Interviewer: A tryptophan stands out at this site, where a helix gives way to a strand and several side chains of the starting nanobody gather. The target is a bacterial nucleotidyltransferase domain-containing protein.

Its sequence is: MGSLDQATLSADERTVLERFVDTLHLRLGDELDAVWLFGSRARGERVTALSDVDVLVIAKDATWSGSTRIHEALHDVAHEVALSKVAWAFSVHVHDSSWIDQRRAIESFFVAEVDRDHIDLTPA

The starting nanobody is: EVQLVESGGGLVQAGGSLRLSCVASGITFSGFYLAWYRQPPGNERDWVATIFKDYTDYADSVKGRFTVSRDNAKNTLYLQMNSLEPEDTATYYCWDKFNHIWGQGTLVTVSS

Folding the sequences together gives this model.
Amino acid sequence: MGSLDQATLSADERTVLERFVDTLHLRLGDELDAVWLFGSRARGERVTALSDVDVLVIAKDATWSGSTRIHEALHDVAHEVALSKVAWAFSVHVHDSSWIDQRRAIESFFVAEVDRDHIDLTPA
Amino acid sequence: EVQLVESGGGLVQAGGSLRLSCVASGITFSGFYLAWYRQPPGNERDWVATIFKDYTDYADSVKGRFTVSRDNAKNTLYLQMNSLEPEDTATYYCWDKFNHIWGQGTLVTVSS
Repeated sequence: MGSLDQATLSADERTVLERFVDTLHLRLGDELDAVWLFGSRARGERVTALSDVDVLVIAKDATWSGSTRIHEALHDVAHEVALSKVAWAFSVHVHDSSWIDQRRAIESFFVAEVDRDHIDLTPA
Repeated sequence: EVQLVESGGGLVQAGGSLRLSCVASGITFSGFYLAWYRQPPGNERDWVATIFKDYTDYADSVKGRFTVSRDNAKNTLYLQMNSLEPEDTATYYCWDKFNHIWGQGTLVTVSS
């Protein structure tokens, strides 16, 4: 399991991220397949104004409705701890496993980067 | 194909007002999760405002002067900018956070 200690996250970003993962676990249960932090933050790179907190959520329901509920969870947790502005720095990508498998099959840059660099946050 | 097109930028005197529009094409605004960003000349892109469902929020530098709104019937996001200052000079971009799509930008120049 990758460690958030390697990521370049502020204390507030870490708080929101951890609560987001916990809330996804609670609300989605078996419908949640994975939650991965990826991108420059997961690689431990220096934070710039353009570097978002990139999160991939792999869920069985990646429809508009399912994606909406996942985005709502992020904002709910940030609001609960008075860190709503921190949530705006997050870039959440929601896909199902078949979309991911298809992108692996064609060796897309997106999935290759994620598979190489991610920190696995998926609840046990 | 989903595209976002910004408009309404231009030259305005300090203290003036502009309203920017961002029109989505190719889909209905899936896009209840929308944001405005701006990139001042020679600088990095900065967050300006976000609208998600009933939530709106603003960068401290624009709070009280800028208002984000939307018209779902027209698939249009608006940014009303009042009391403009030279520091507001930037290219303004619309961002669909759901689909991860940027518009091409509209330039706002505020002169004193």

How do they meet?

Designer: The structures and binding effects here, however plausible, are computed rather than measured. Numbering runs sequentially along each chain, with no antibody scheme. That tryptophan is the target's W88, surrounded by the binder's Y33, W47, T50 and D57. Binder residues F52 and F98 lie along a target helix bearing W64, T68, H71 and H75, while the binder's K97 and H100 hydrogen-bond to the target's backbone. Each mutant is compared with the parent, the best design so far.

Interviewer: How does predicted binding shift, if at all, with F29W?

Designer: It shifts upward in the model, and the edit is kept. Neither side chain at this CDR1 position holds a steady contact with the target, so any effect is presumably indirect. Elsewhere, the binder's F32 and R45 gain contact with target H71 and L50 respectively, while binder Y33 loses its hydrogen bond to target H75.

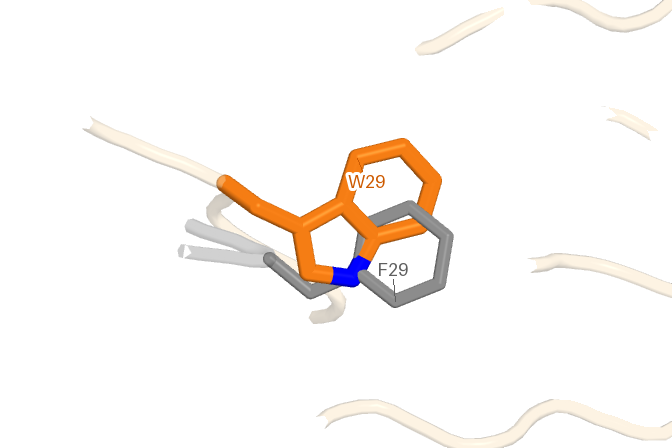
F29W, with the old side chain gray and the new one orange; target residues, blue in close-ups, are too distant to be drawn here. Only one of the repeated predictions is pictured each time, with dashes for its possible hydrogen bonds; the text counts only contacts that most of the models share.

Interviewer: Hypothetically, would F32W make the binder worse or better?

Designer: Worse, by prediction, so the parent stays. In CDR1, F32 rests against target T68 and H71. Tryptophan keeps T68 but trades H71 for W64, which suggests that the larger ring sits differently along the helix in this parent.

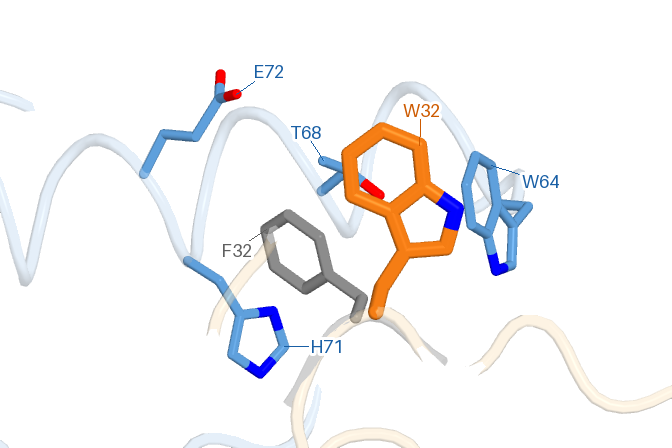
F32W beside target W64, T68, H71 and E72.

Interviewer: Would the K97I mutant be expected to bind any differently from the parent?

Designer: Yes, far more weakly in the prediction. The parent's K97, in CDR3, hydrogen-bonds to the backbone of target W88. An isoleucine side chain cannot donate that bond, which is a plausible cause, but the mutant has no reliable modelled placement to inspect.

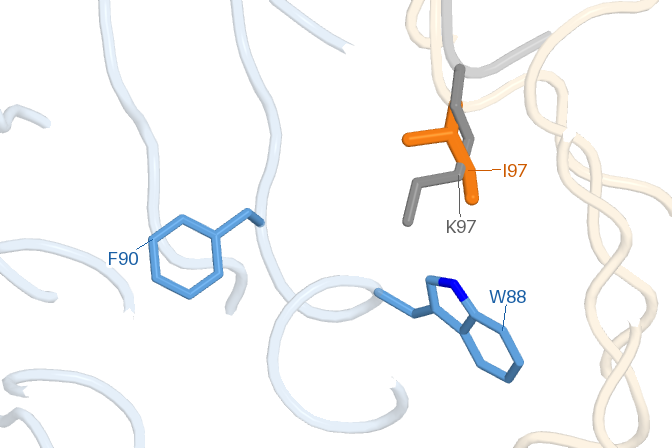
K97I with target W88 and F90.

Interviewer: Does F32G weaken or strengthen modelled binding?

Designer: It is predicted to weaken it. Glycine gives up the ring's packing against target T68 and H71 and only grazes W64. Lost packing and a more flexible loop may outweigh the hydrogen bonds gained elsewhere, from binder Y33 to target H75 and from binder Y55 to target D76.

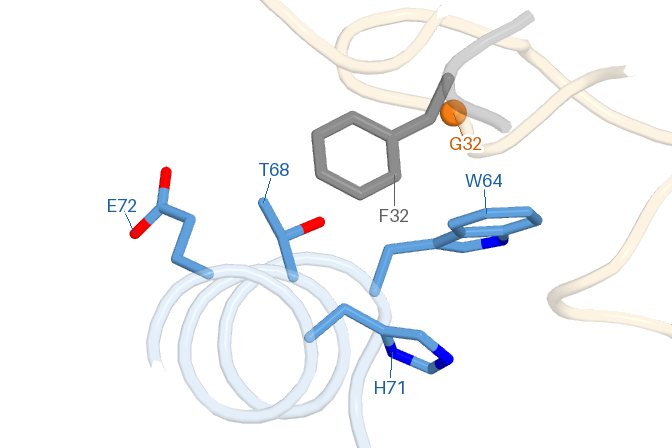
F32G alongside target W64, T68, H71 and E72.

Interviewer: Can you tell me how computed binding shifts, if at all, with T50F?

Designer: The prediction shifts sharply downward. The small T50, in CDR2, sits against target W88, and with phenylalanine there no dependable pose emerges. My inference is that a bulky ring has too little room among the binder side chains already surrounding that tryptophan.

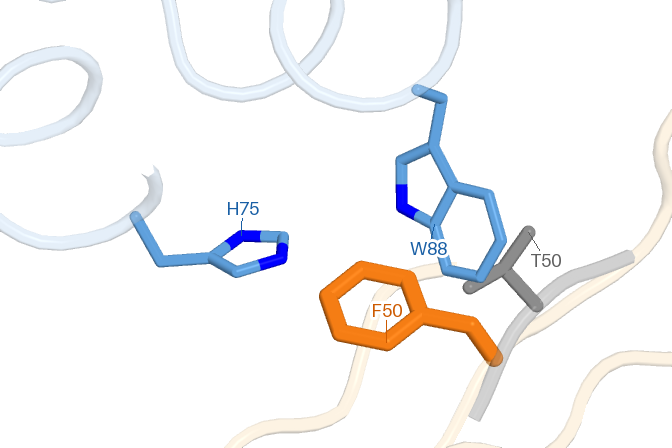
T50F with target H75 and W88.

Interviewer: In principle, would F98M make for a worse binder or a better one?

Designer: Better, as modelled, and this mutant becomes the parent. In CDR3, methionine touches target W64, S67 and H71, just as phenylalanine does, though its flexible chain may follow the helix more comfortably. Binder S30 regains target W64, and binder Y33 recovers its hydrogen bond to target H75. The binder's F32 and H100 lose their packing against target H71 and S91 respectively.

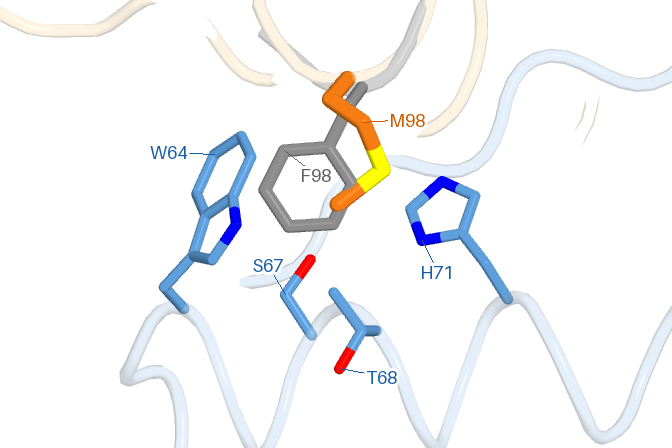
F98M beside target W64, S67, T68 and H71.

Interviewer: Would F32W+T50A+I51K leave it binding any differently from the parent?

Designer: Yes, it is predicted to bind more strongly, and all three edits carry forward. In this parent F32 lies against target T68 and E72, whereas W32 only brushes target W64. In CDR2, A50 keeps threonine's contact with target W88, and K51 skims that residue where isoleucine has no steady contact.

Elsewhere, the binder's I27, F52 and Y55 pick up target W64, T68 and H75 respectively. Binder S30 leaves W64, and binder D57 loses its salt bridge to target K85. No single edit can take the credit. Since F32W alone fares worse in an earlier parent, either its effect depends on its surroundings or the other edits outweigh it.

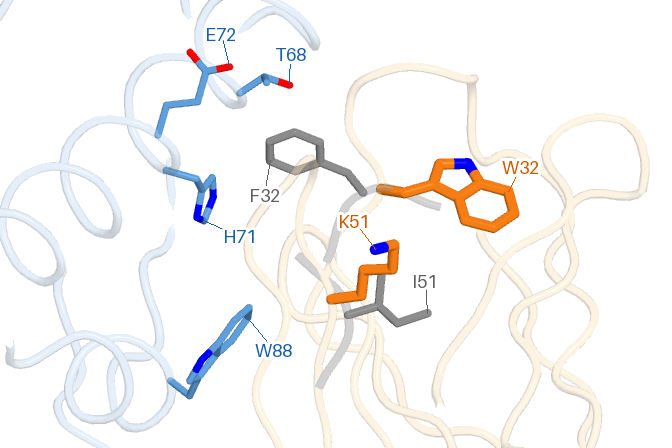
F32W and I51K with target T68, H71, E72 and W88.

Interviewer: Is F52L expected to weaken or strengthen binding?

Designer: It weakens predicted binding greatly. F52, in CDR2, spreads across target T68, H71, E72, H75 and W88, while leucine retains only H75. Being hydrophobic is apparently not enough here, and a broad, flat ring may be needed to span this surface.

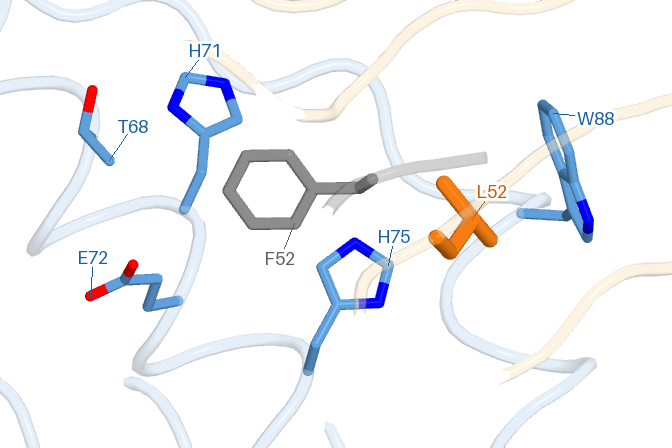
F52L among target T68, H71, E72, H75 and W88.

Interviewer: Which way, if either, does F52Y shift the prediction?

Designer: Far downward. Phenylalanine's broad contact with the helix gives way to a model with no trustworthy placement. Tyrosine adds only a hydroxyl, which may lack room or a hydrogen-bond partner. Taken with leucine, this suggests a close match to phenylalanine's shape and nonpolar edge.

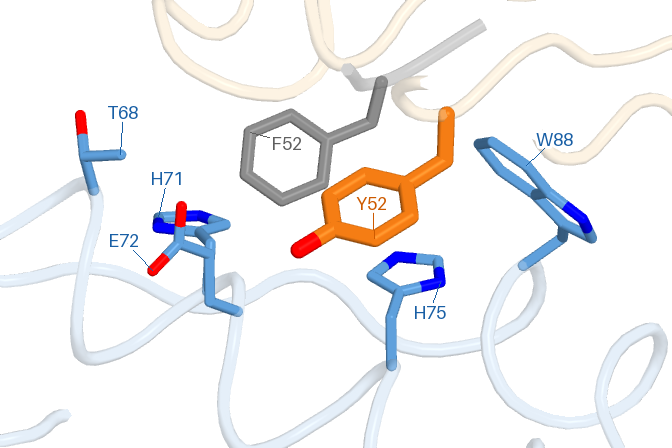
F52Y with target T68, H71, E72, H75 and W88.

Interviewer: Hypothetically, is the binder worse or better with Y55R?

Designer: Neither, as predicted, so tyrosine stays. Y55, in CDR2, touches target H75, H79 and W88 and hydrogen-bonds to D76. Arginine lets go of H79 but forms a salt bridge with D76, and binder D57 pairs with target K85 again. Binder K97 also stops packing against target W88, so gains and losses may roughly cancel.

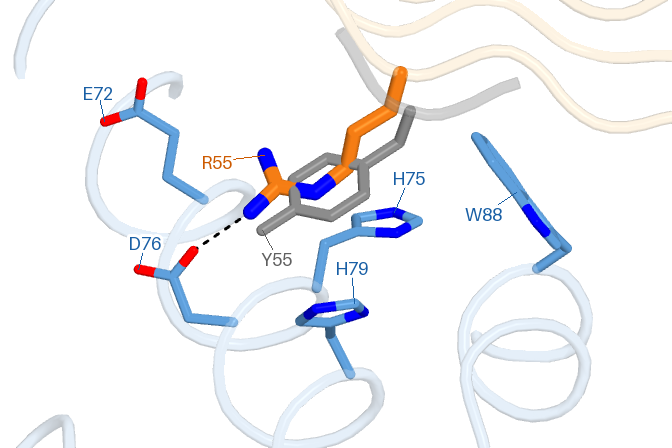
Y55R beside target E72, H75, D76, H79 and W88.

Interviewer: Would the D57Q mutant bind any differently from the parent in the model?

Designer: Yes, its computed binding is far weaker. D57, in CDR2, lies against target K85 and W88 and hydrogen-bonds to W88. The longer, neutral glutamine keeps the packing but loses the bond. Binder Y58 also loses its backbone hydrogen bond to target K85, and binder W47 parts from W88, suggesting that the whole patch is disturbed.

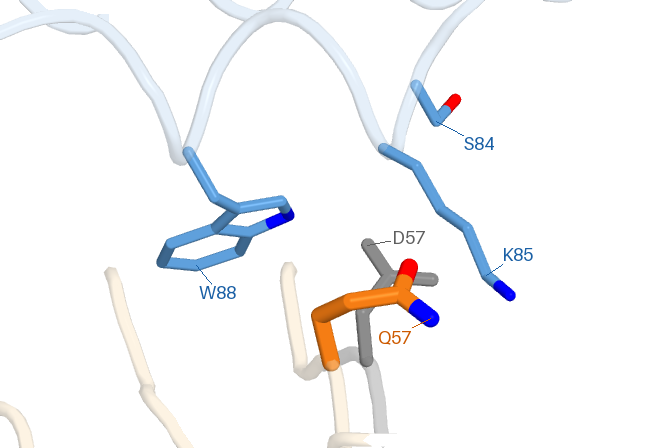
D57Q with target S84, K85 and W88.

Interviewer: Does Y55H weaken or strengthen predicted binding?

Designer: It weakens it in the model. Histidine keeps target W88 but loses tyrosine's contacts with H75 and H79 and its hydrogen bond to D76. Reach may be what matters, since tyrosine and arginine both extend a polar group to that aspartate and the shorter histidine does not.

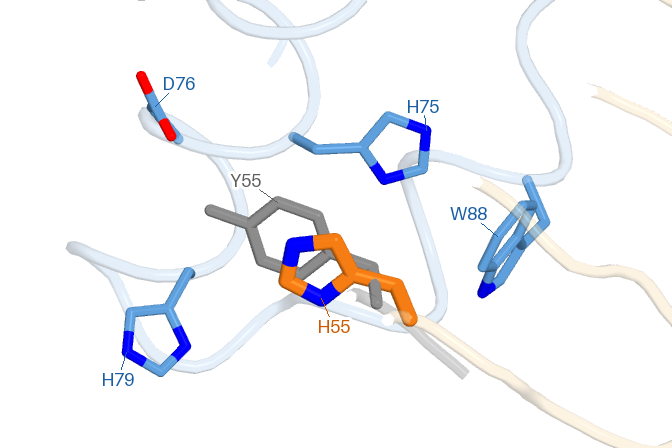
Y55H alongside target H75, D76, H79 and W88.

Interviewer: How does expected binding shift, if at all, with D57T?

Designer: The predicted shift is steeply downward. Threonine preserves aspartate's packing against target K85 and W88 and even the hydrogen bond to W88, so its own contacts don't explain the drop. Binder Y58's backbone bond to target K85 disappears again, however. Aspartate's shape or its negative charge near that lysine may help hold the segment in place.

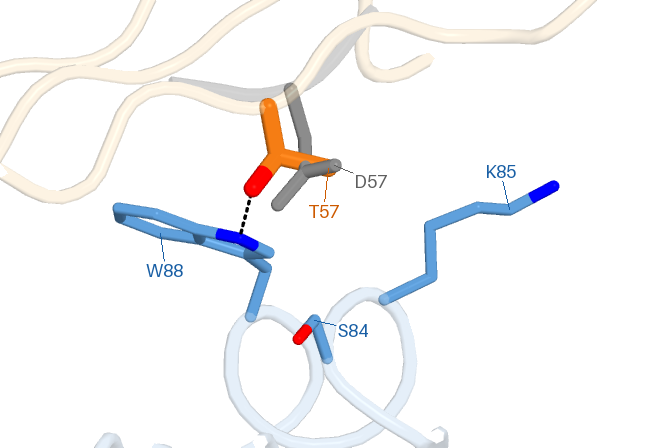
D57T beside target S84, K85 and W88.

Interviewer: Would D57Y, in theory, make the binder worse or better?

Designer: Much worse, the prediction says. Tyrosine leaves target K85 and W88 to lie against H75 and S84, with a hydrogen bond to H75. Like glutamine and threonine, it removes the negative charge and costs binder Y58 its backbone bond to target K85. The new contacts apparently cannot replace that arrangement.

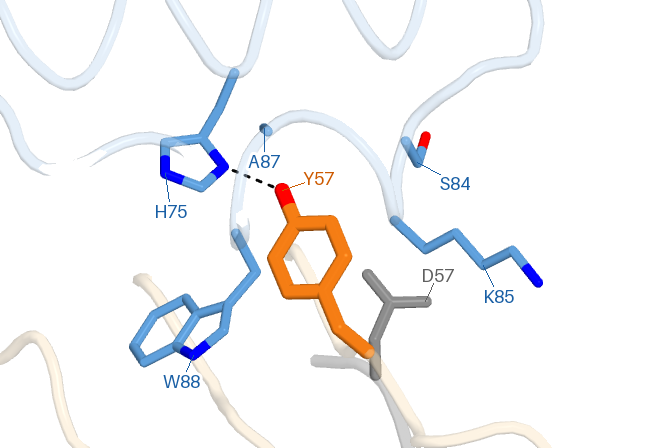
D57Y among target H75, S84, K85, A87 and W88.

Interviewer: Would G31S leave modelled binding any different from the parent's?

Designer: No, it is predicted to be essentially the same, and glycine stays. Both residues make only glancing contact with target W64 and T68 from CDR1, so the added hydroxyl seems to have little to work with.

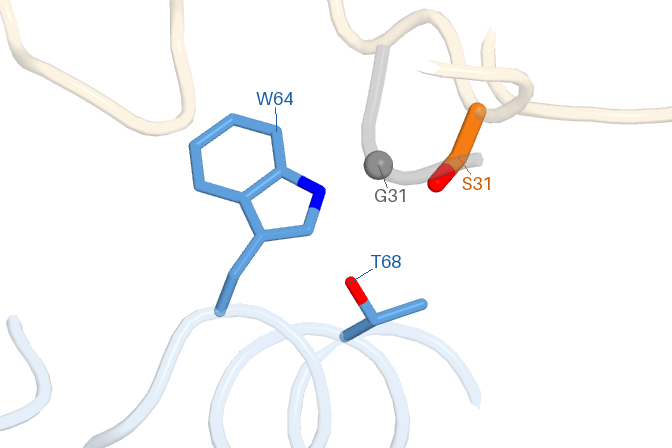
G31S with target W64 and T68.

Interviewer: Does G31I weaken or strengthen computed binding?

Designer: Neither; the prediction holds about steady, and the parent is unchanged. Glycine's faint touch on the helix gives way to no lasting contact, and the binder's I27 and M98 both lose target W64. That end of the site appears forgiving.

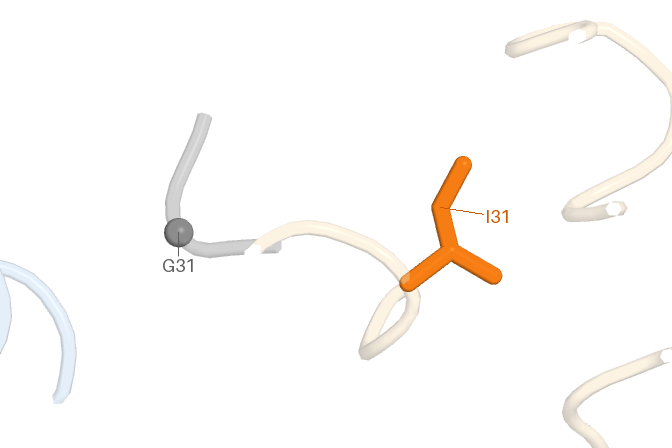
G31I, with the old binder laid onto the new pose and no target residue near enough to draw.

Interviewer: What shift, if any, comes with S30K+W32V+Y55P?

Designer: A large downward one in predicted binding, with no convincing pose. In the parent, S30 and W32 merely graze target T68 and W64 respectively, while Y55 engages target H75, D76, H79 and W88. Proline would remove that reach and constrain the CDR2 backbone, which makes it a suspect, but the edits' effects cannot be separated.

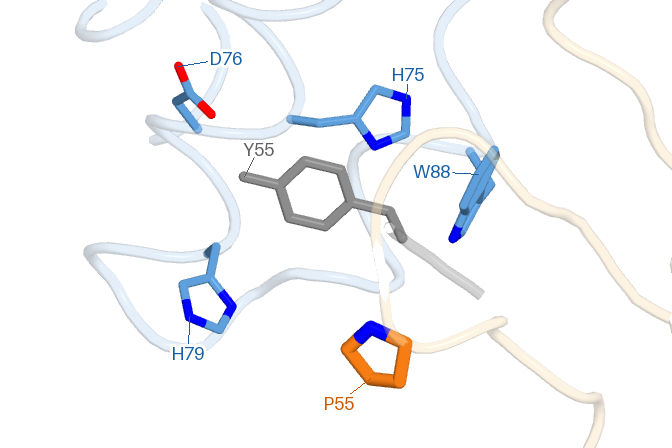
Y55P, with the mutant laid onto the parent's pose, beside target H75, D76, H79 and W88.

Interviewer: Hypothetically, would W95H leave the binder worse or better?

Designer: Better, by prediction, and the edit is kept. Neither residue, at the base of CDR3, contacts the target steadily. Binder W47 gains target K85, while binder I27 loses target W64. The smaller ring might let its neighbours settle differently, but the contacts don't establish a cause.

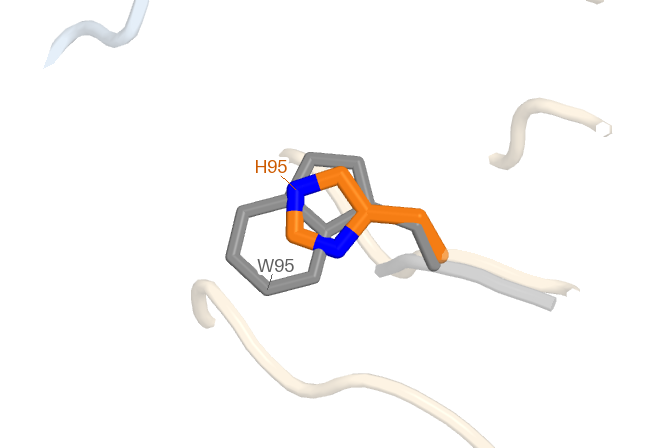
W95H, with no target residue close enough to be shown.

Interviewer: Which design comes out best overall?

Designer: The one carrying F29W+F32W+T50A+I51K+W95H+F98M. It is predicted to bind far better than the starting nanobody, and its interface is modelled with confidence.

Its sequence is: EVQLVESGGGLVQAGGSLRLSCVASGITWSGWYLAWYRQPPGNERDWVAAKFKDYTDYADSVKGRFTVSRDNAKNTLYLQMNSLEPEDTATYYCHDKMNHIWGQGTLVTVSS

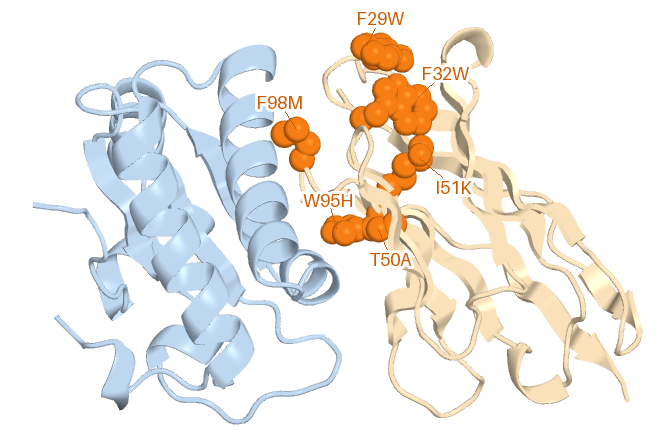
The whole final complex, with the target pale blue, the binder pale orange and side chains that differ from the start as orange spheres.

Interviewer: So what does this target want from a binder?

Designer: The predictions favor a close fit around target W88, built from the binder's aromatic Y33 and W47, a small residue at 50, aspartate at 57 and lysine at 97. In the final design, binder D57 hydrogen-bonds to target S84 and W88, while the binder's Y58 backbone and D60 side chain hold target K85. Binder K97 and H100 bond to the target backbone, the former at W88 and F90 and the latter at V92.

Along the helix, they favor phenylalanine at binder position 52, methionine over phenylalanine at 98, and a long side chain with a polar tip at 55, either tyrosine or arginine, that reaches target D76. Away from direct contact, they prefer tryptophan at binder position 29 and histidine at 95, while 31 tolerates serine or isoleucine.

The predictions argue against a bulky ring at binder position 50, leucine or tyrosine at 52, histidine at 55, isoleucine at 97 and glycine at 32. They also warn against replacing the aspartate at 57, even with a residue that appears to make the same contacts.